Shaping a nanobody against prephenate dehydrogenase

The target is prephenate dehydrogenase from Paraferrimonas, possibly a single domain of it: MATDTVLAQIRASLQTAYRQVHDADKTLEQLGQKGHANFGKIFKADQGFTAESNRFMPYLEEVVSDYDKLAASEQLDPEQLKPLVSKLGLLLNTLAQFKQQLSGAQKSQS

The starting binder is a nanobody (VHH): QVQLVETGGGLVQPGGSLRLSCTASGFTSSIAMSTWYRQAPGKQRELVAVIFPGIGFTNYTDSVRGRFTISRDNTKNMVYLQMNSLKPEDTAVYYCNVGSSDSWGQGTQVTVSS

In silico complex, binder last:
């Protein structure tokens, strides 16, 4: 797979993830305001992220920072690519699970 | 520790324009994301605009889309917000942020009134 194609696919995924992250964090803020339990860190220390937050946006910013470093290289460095793809996949999967849980909760309050 | 200084606010008439500037310093790693927020009296701070320059991405809250433009000069660590067609509901203190910093500057007041 050509370097430009891989970078374009990652870039598109990051752009799509922004909207999901923004919406998820807005929901997390609203849930915290209702006095529900304190939200812990979204990801555990052993899941590859160096960010530690109860919101999604710091994790997205970390993956975009990884992308910026990868894109500055003339070739795809596997040592940069592997953790980036792993963190991006984990972020997207967790956002999808979070959105699915919200749809169930919203439906039950109709 | 990240230090943020916002400038460029002021009093303008409806339909006017302002350009806000933000100087950021004190960070130890590259910054992939820059944001502008605003806080109107009696409201919570809300996101206005975001930029990820490395992936060519910007986004805006709906109420400012088409009127405001975020930009960033990475060589100077400057973030800008060009605000056109200002409305009274744009009145707020505007804050910039870089990355996911918990540090905030004093902000810059924008007041849109006749």
């Amino acid at each position: 797979m050509a370097t430009d194609t891989v970078l374009a696919q990652i870039r598109a995924s990051l752009q799509t993830a922004y909207r999901q992250v923004h919406d998820a964090d807005k929901t997390l803020e609203q849930l915290g305001q209702k006095g529900h339990a304190n939200f812990g860190k979204i990801f555990k220390a052993d899941q590859g992220f160096t960010a530690e937050s109860n919101r999604f946006m710091p994790y997205l910013e970390e993956v975009v920072s990884d992308y910026d470093k990868l894109a500055a290289s003339e070739q795809l460095d596997p040592e940069q690519l592997k953790p980036l793809v792993s963190k991006l996949g984990l972020l997207l999967n967790t956002l999808a699970q979070f959105k699915q849980q919200l749809s169930g909760a919203q439906k039950s309050q109709s | 520790q990240v230090q943020l200084v916002e400038t460029g606010g002021g009093l303008v008439q409806p339909g006017g324009s302002l350009r806000l500037s933000c100087t950021a310093s004190g960070f130890t790693s590259s910054i992939a994301m820059s944001t502008w927020y605003r806080q109107a009296p009696g409201k919570q701070r809300e996101l206005v605009a975001v930029i990820f320059p490395g992936i060519g991405f910007t986004n805006y809250t709906d109420s400012v889309r088409g009127r405001f433009t975020i930009s960033r000069d990475n060589t100077k660590n400057m973030v800008y917000l060009q605000m056109n067609s200002l409305k009274p509901e744009d009145t707020a203190v505007y804050y910039c942020n870089v990355g996911s910093s918990d540090s905030w500057g004093q902000g810059t007041q924008v007041t849109v009134s006749s």

Residues are numbered sequentially along each chain, not by an antibody scheme. The site is a helical surface running from R11 to H22 and from M57 to D68 of the target. It mixes nonpolar and aromatic side chains (L14, Y18, M57, V64, Y67) with charged ones (R11, R19, E61, D68). The nanobody meets it mainly through its binding loops CDR1 and CDR2, with a little contact from CDR3.

Every structure here, and every gain, loss or tie, is computed rather than measured. Each mutant is compared with the reference, the best design up to that point, which at first is the starting nanobody.

1. Following G99->D, how does the binder compare with the reference? It is predicted to bind worse, and the replacement is dropped. The binder's G99, in CDR3, only grazes the target's E61. Aspartate would bring a negative charge near that glutamate, and repulsion is a plausible cause. The mutant yields no reliable model of the complex, however, so its contacts cannot confirm this.

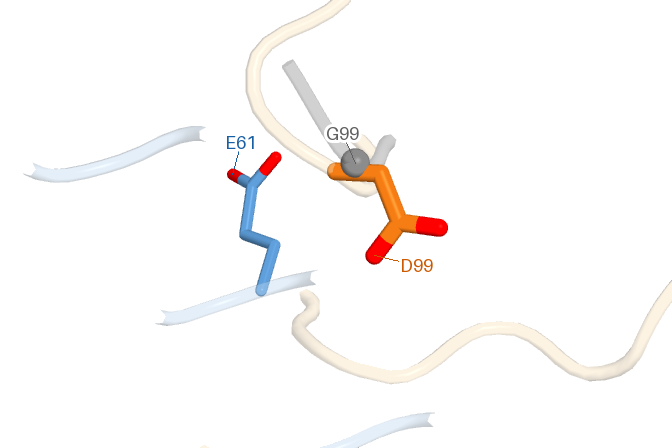
G99->D is shown near the target's E61, with the old side chain in gray, the new one in orange and target residues in blue. The close-ups each come from a single predicted structure, whose polar contacts are dashed; the text counts only contacts that most of the models share.

2. How would binding shift if the binder took on V50->P? It is expected to weaken, so valine stays. The binder's V50, at the start of CDR2, rests against the target's Y18. Proline restricts the backbone and lacks an amide hydrogen, which may disturb the strand leading into the loop. Here too, the mutant cannot be placed on the target with confidence.

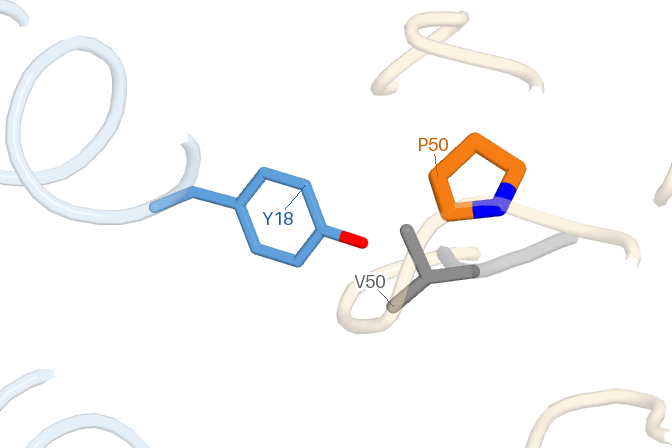
V50->P is shown beside the target's Y18, with the mutant laid onto the earlier design's pose.

3. Is binding gained or reduced with M33->K? The prediction is a large gain, and this mutant becomes the reference. In CDR1, the binder's M33 lies against the target's M57 and E61. Lysine keeps both contacts and adds a salt bridge to E61. It seems to suit this spot because its long hydrocarbon stem can stand in for methionine while its positive tip pairs with the acid. The gain comes even though the binder's S100 loses contact with the target's P58.

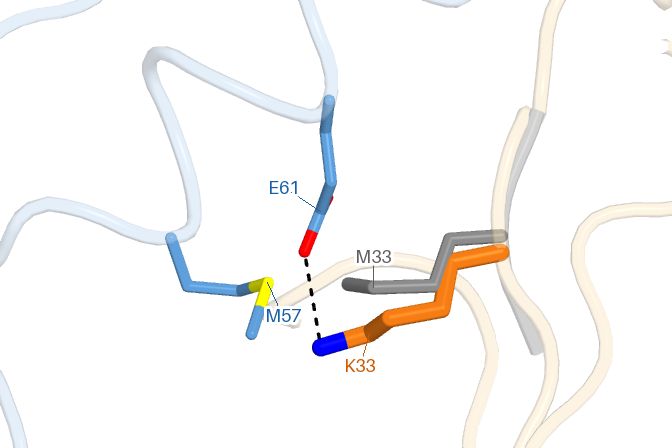
M33->K is shown with the target's M57 and E61.

4. Is binding preserved, improved or reduced following K33->A? It is predicted to be greatly reduced, and lysine is kept. No dependable bound arrangement emerges for this mutant. Alanine has neither the reach nor the charge of lysine, so it presumably gives up both the contact with the target's M57 and the salt bridge to E61.

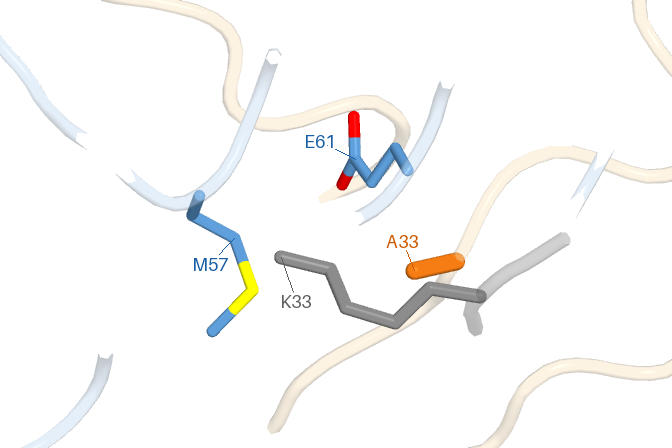
K33->A is shown with the target's M57 and E61.

5. With V50->L, how does the binder measure up to the reference? Its modelled binding is far worse, so V50 remains. Leucine touches the target's Y18 just as valine does. The binder's F52 even gains contact with the target's E61, and its N59 forms a hydrogen bond to Y18. These contacts do not explain the loss. Since proline also fares poorly here, the position may need valine's compact, branched shape, which sits well in a strand.

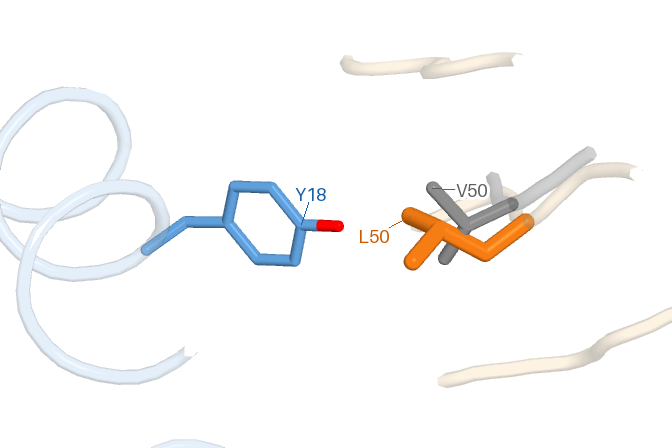
V50->L is shown against the target's Y18.

6. What would happen to binding if the binder took on G56->R? It is expected to strengthen, and the mutant becomes the reference, carrying K33 and R56. The binder's G56, in CDR2, only brushes the target's Q15, whereas arginine reaches out to lie against the target's R11. This puts two positive charges close together, normally a warning sign. Arginines can nevertheless stack their flat ends, and the added contact may outweigh the repulsion.

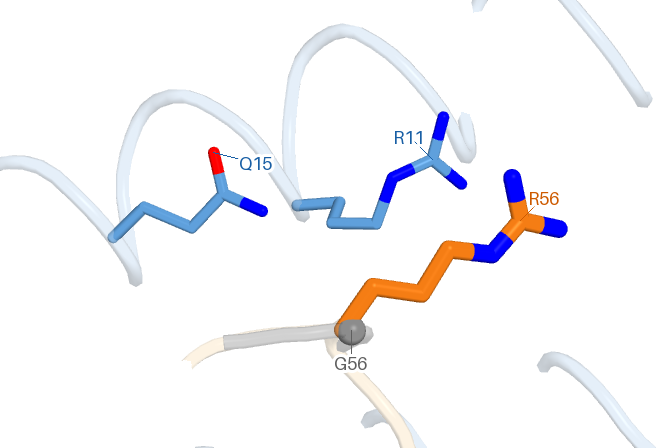
G56->R is shown with the target's R11 and Q15.

7. Does G54->A bring a gain or a reduction in binding? A gain is predicted, so A54 joins K33 and R56 in the reference. Glycine at this CDR2 position hardly meets the target's Y67 and D68. Alanine's methyl group settles against D68, and the binder's A32 picks up contact with the target's E61. The methyl probably fills a small gap, and it may also steady the loop by limiting backbone freedom.

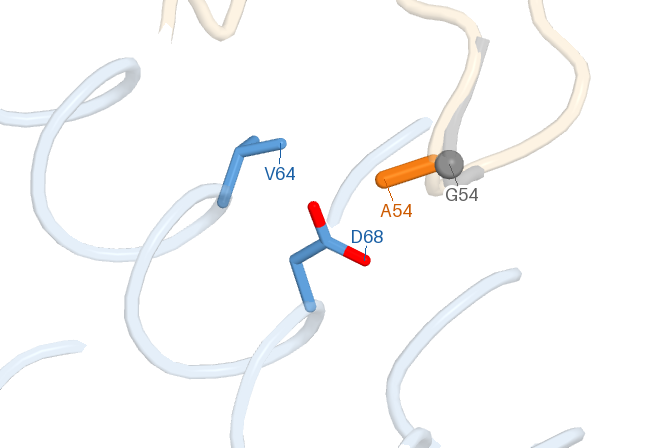
G54->A is shown with the target's V64 and D68.

8. Following A32->V, is binding preserved, improved or reduced? It is preserved in the prediction, and the reference stays as it is. The binder's A32, in CDR1, touches the target's E61 and V64, while valine touches E61 and S65. The larger side chain appears to trade one neighbor for another with no net benefit.

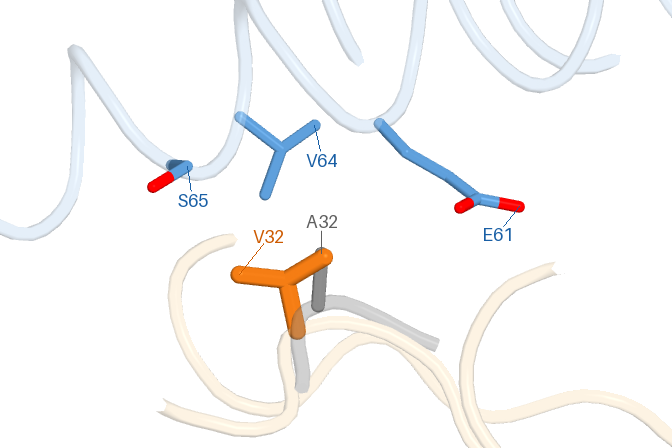
A32->V is shown with the target's E61, V64 and S65.

9. After K33->H, how does the binder compare with the reference? It is predicted to bind far worse, and K33 is retained. Histidine still touches the target's E61 and makes a hydrogen bond to it, but the salt bridge and the contact with M57 are gone. Histidine is shorter than lysine and mostly uncharged at neutral pH. A hydrogen bond to E61 thus seems a poor substitute for a long, positive side chain.

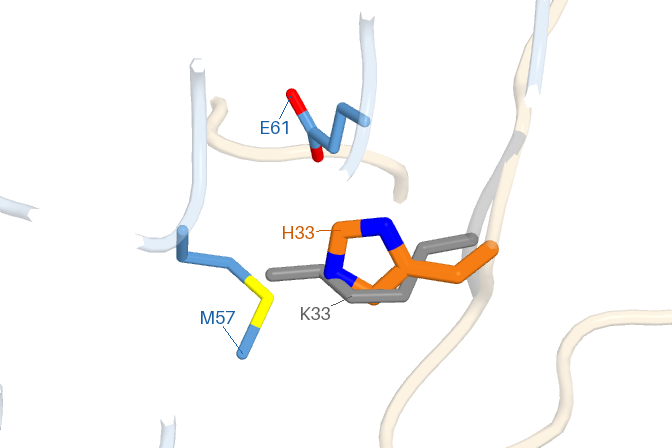
K33->H is shown with the target's M57 and E61.

10. How would binding shift with F52->W? It is expected to weaken, so phenylalanine stays. The binder's F52, in CDR2, nestles against the target's Y18 and V64. Tryptophan keeps these and also reaches M57, L60 and E61. Elsewhere, the binder's I31 meets the target's D68, its F57 meets R19, and its R56 gains a backbone hydrogen bond to Q15. But the binder's A32 comes away from E61 and V64, and K33 no longer lies snugly against E61. The bigger ring may be displacing CDR1, at a cost that the new contacts do not repay.

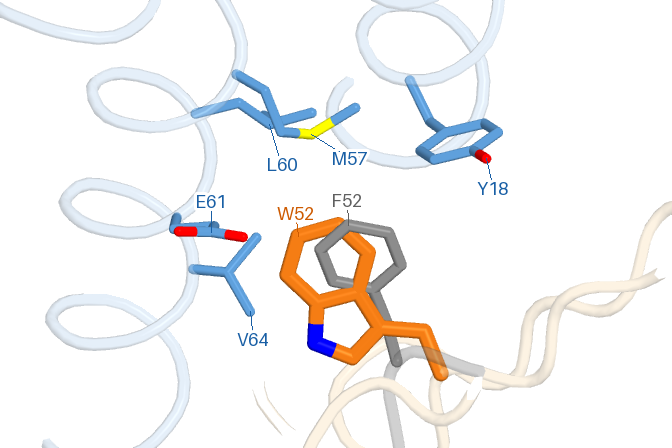
F52->W is shown among the target's Y18, M57, L60, E61 and V64.

11. Is binding gained or reduced with A32->S? Neither; it is predicted to be about the same, and A32 is kept. Serine maintains the contact with the target's V64 and forms a hydrogen bond to the backbone of E61. That bond may only offset the cost of taking a hydroxyl out of water. Alanine, valine and serine all serve about equally here.

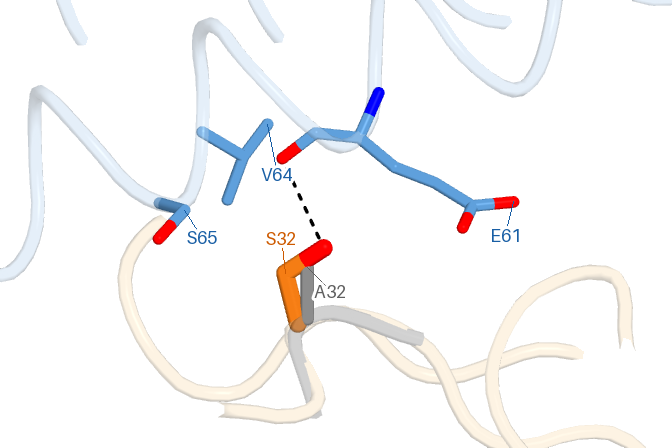
A32->S is shown with the target's E61, V64 and S65.

12. Is binding preserved, improved or reduced following F57->L? Computed binding is preserved, and the reference is unchanged. In CDR2, the binder's F57 leans on the target's Q15 and Y18. Leucine does the same, while the binder's F52 gains contact with the target's M57. A sizeable nonpolar side chain appears to be enough at this position, even without an aromatic ring.

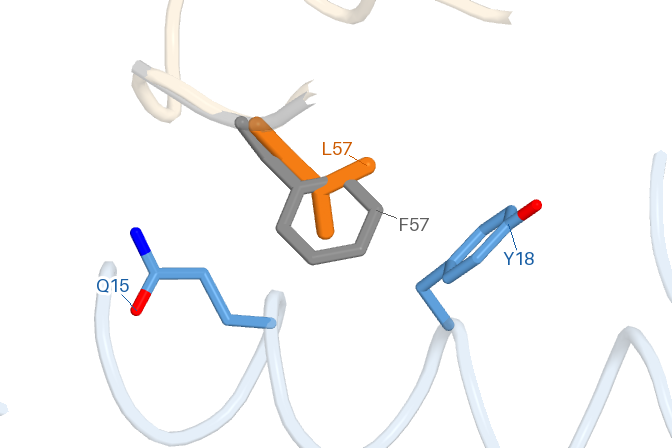
F57->L is shown with the target's Q15 and Y18.

13. Following K33->R, how does the binder stand against the reference? It is predicted to bind comparably, so lysine stays. Arginine reproduces the contacts with the target's M57 and E61, salt bridge included. Set beside the poorer results for methionine, alanine and histidine, this suggests that length combined with positive charge is what counts, and that either basic residue can supply it.

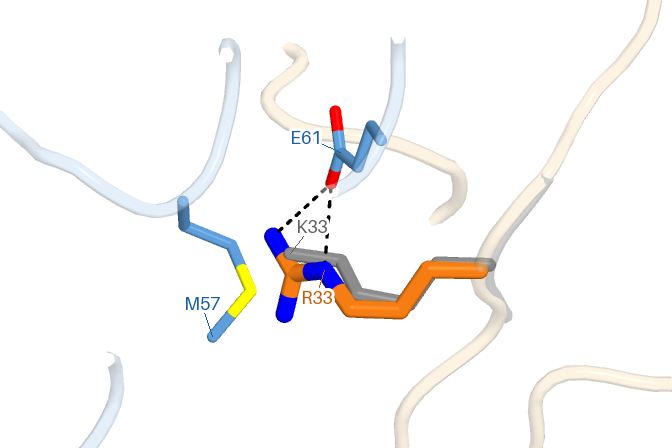
K33->R is shown with the target's M57 and E61.

14. Would binding shift if the binder took on S30->N? The prediction is that it would hardly move, and S30 remains. This CDR1 serine only skims the target's S65, and asparagine just as lightly skims D68. The binder's R65 also comes near the like-charged R19 of the target, with no evident net effect. Position 30 probably lies too far out on the rim to matter much.

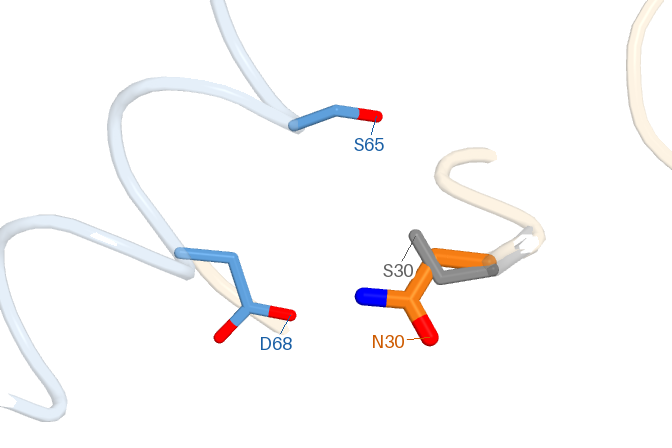
S30->N is shown near the target's S65 and D68.

15. Is binding gained or reduced with S30->D? Neither is predicted, so the reference holds. Aspartate makes only glancing contact with the target's S65 and K69, and the binder's R65 again approaches the target's R19. Although K69 offers an opposite charge, no salt bridge forms. The two side chains are presumably too loosely associated for the charge to help.

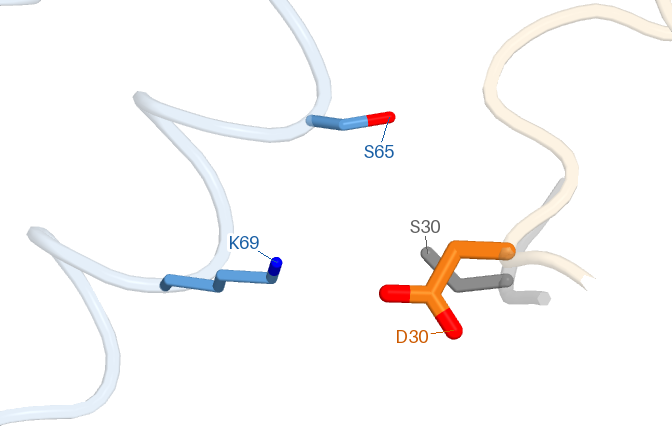
S30->D is shown near the target's S65 and K69.

16. Is binding preserved, improved or reduced after A54->N? It is predicted to fall sharply, and alanine is kept. Asparagine stays against the target's D68 and adds a hydrogen bond to it, but the neighboring binder residue I55 loses its snug fit against the target's Q15. The larger, polar side chain may be pushing the loop out of place. With alanine ahead of both glycine and asparagine, the space seems suited to about one methyl group.

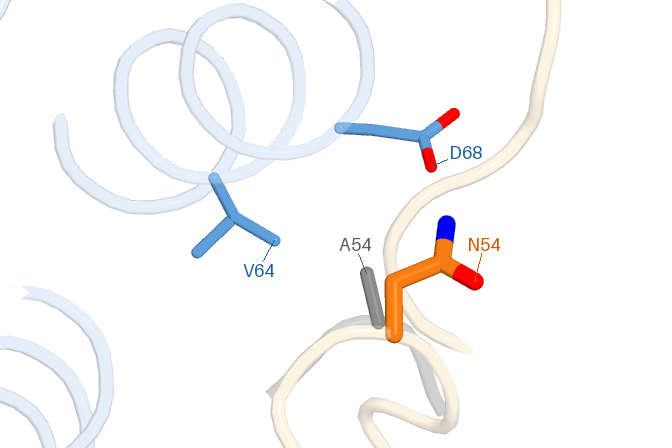
A54->N is shown with the target's V64 and D68.

17. Following F57->Y, how does the binder compare with the reference? Its predicted binding is comparable, and F57 stays. Tyrosine keeps the contacts with the target's Q15 and Y18, and its hydroxyl finds no hydrogen-bond partner on the target. The binder's R65 once more sits near the target's R19. As with leucine, covering the same patch appears to be what matters.

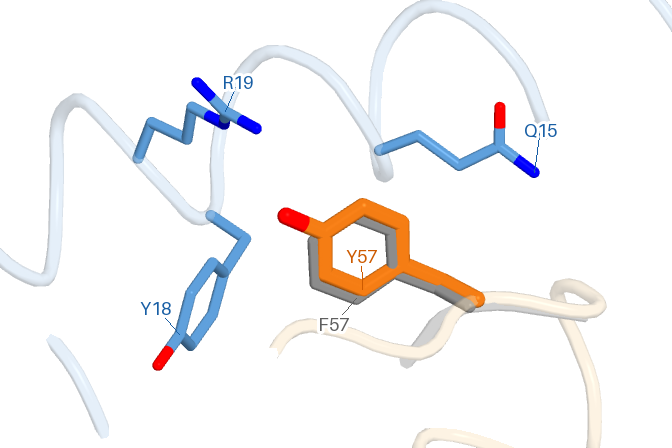
F57->Y is shown with the target's Q15, Y18 and R19.

The best design overall carries M33->K, G54->A and G56->R: QVQLVETGGGLVQPGGSLRLSCTASGFTSSIAKSTWYRQAPGKQRELVAVIFPAIRFTNYTDSVRGRFTISRDNTKNMVYLQMNSLKPEDTAVYYCNVGSSDSWGQGTQVTVSS

It is predicted to bind far better than the starting nanobody, and its interface is modelled with confidence.

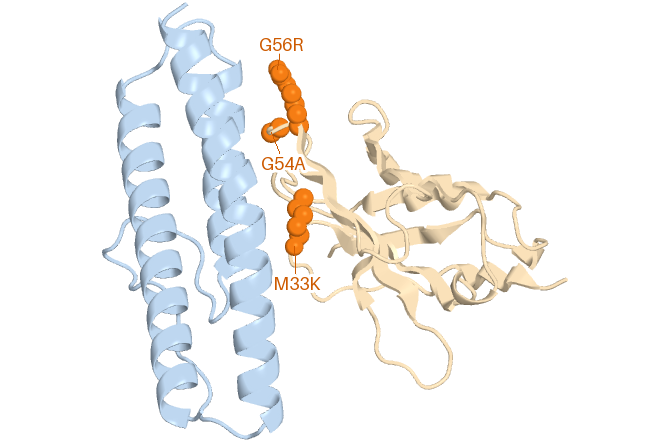
The whole final complex is shown with the target in pale blue, the binder in pale orange and the side chains that differ from the start as orange spheres.

What, then, does this target want from a binder? Above all, the predictions favor a long, positive side chain at binder position 33, lysine or arginine, lying along the target's M57 and pairing with E61. In the final model, the binder's S100 also forms hydrogen bonds to E61.

CDR2 carries most of the remaining interface. The predictions favor valine at 50 against the target's Y18, phenylalanine at 52 against Y18 and V64, alanine at 54 against D68, and arginine at 56 alongside R11. The binder's I55 touches the target's R11, L14, Q15, V64 and Y67, and its N59 touches Y18, though neither is tested by replacement. There is more freedom at binder position 57 (phenylalanine, leucine or tyrosine), at 32 (alanine, valine or serine) and at 30 (serine, asparagine or aspartate).

The predictions argue against alanine or histidine at 33, aspartate at 99 near the target's E61, proline at 50, and the bulkier leucine at 50, tryptophan at 52 and asparagine at 54. Each of those last three adds a hydrogen bond or further contacts and still lowers predicted binding, so a close fit appears to matter more here than added contact.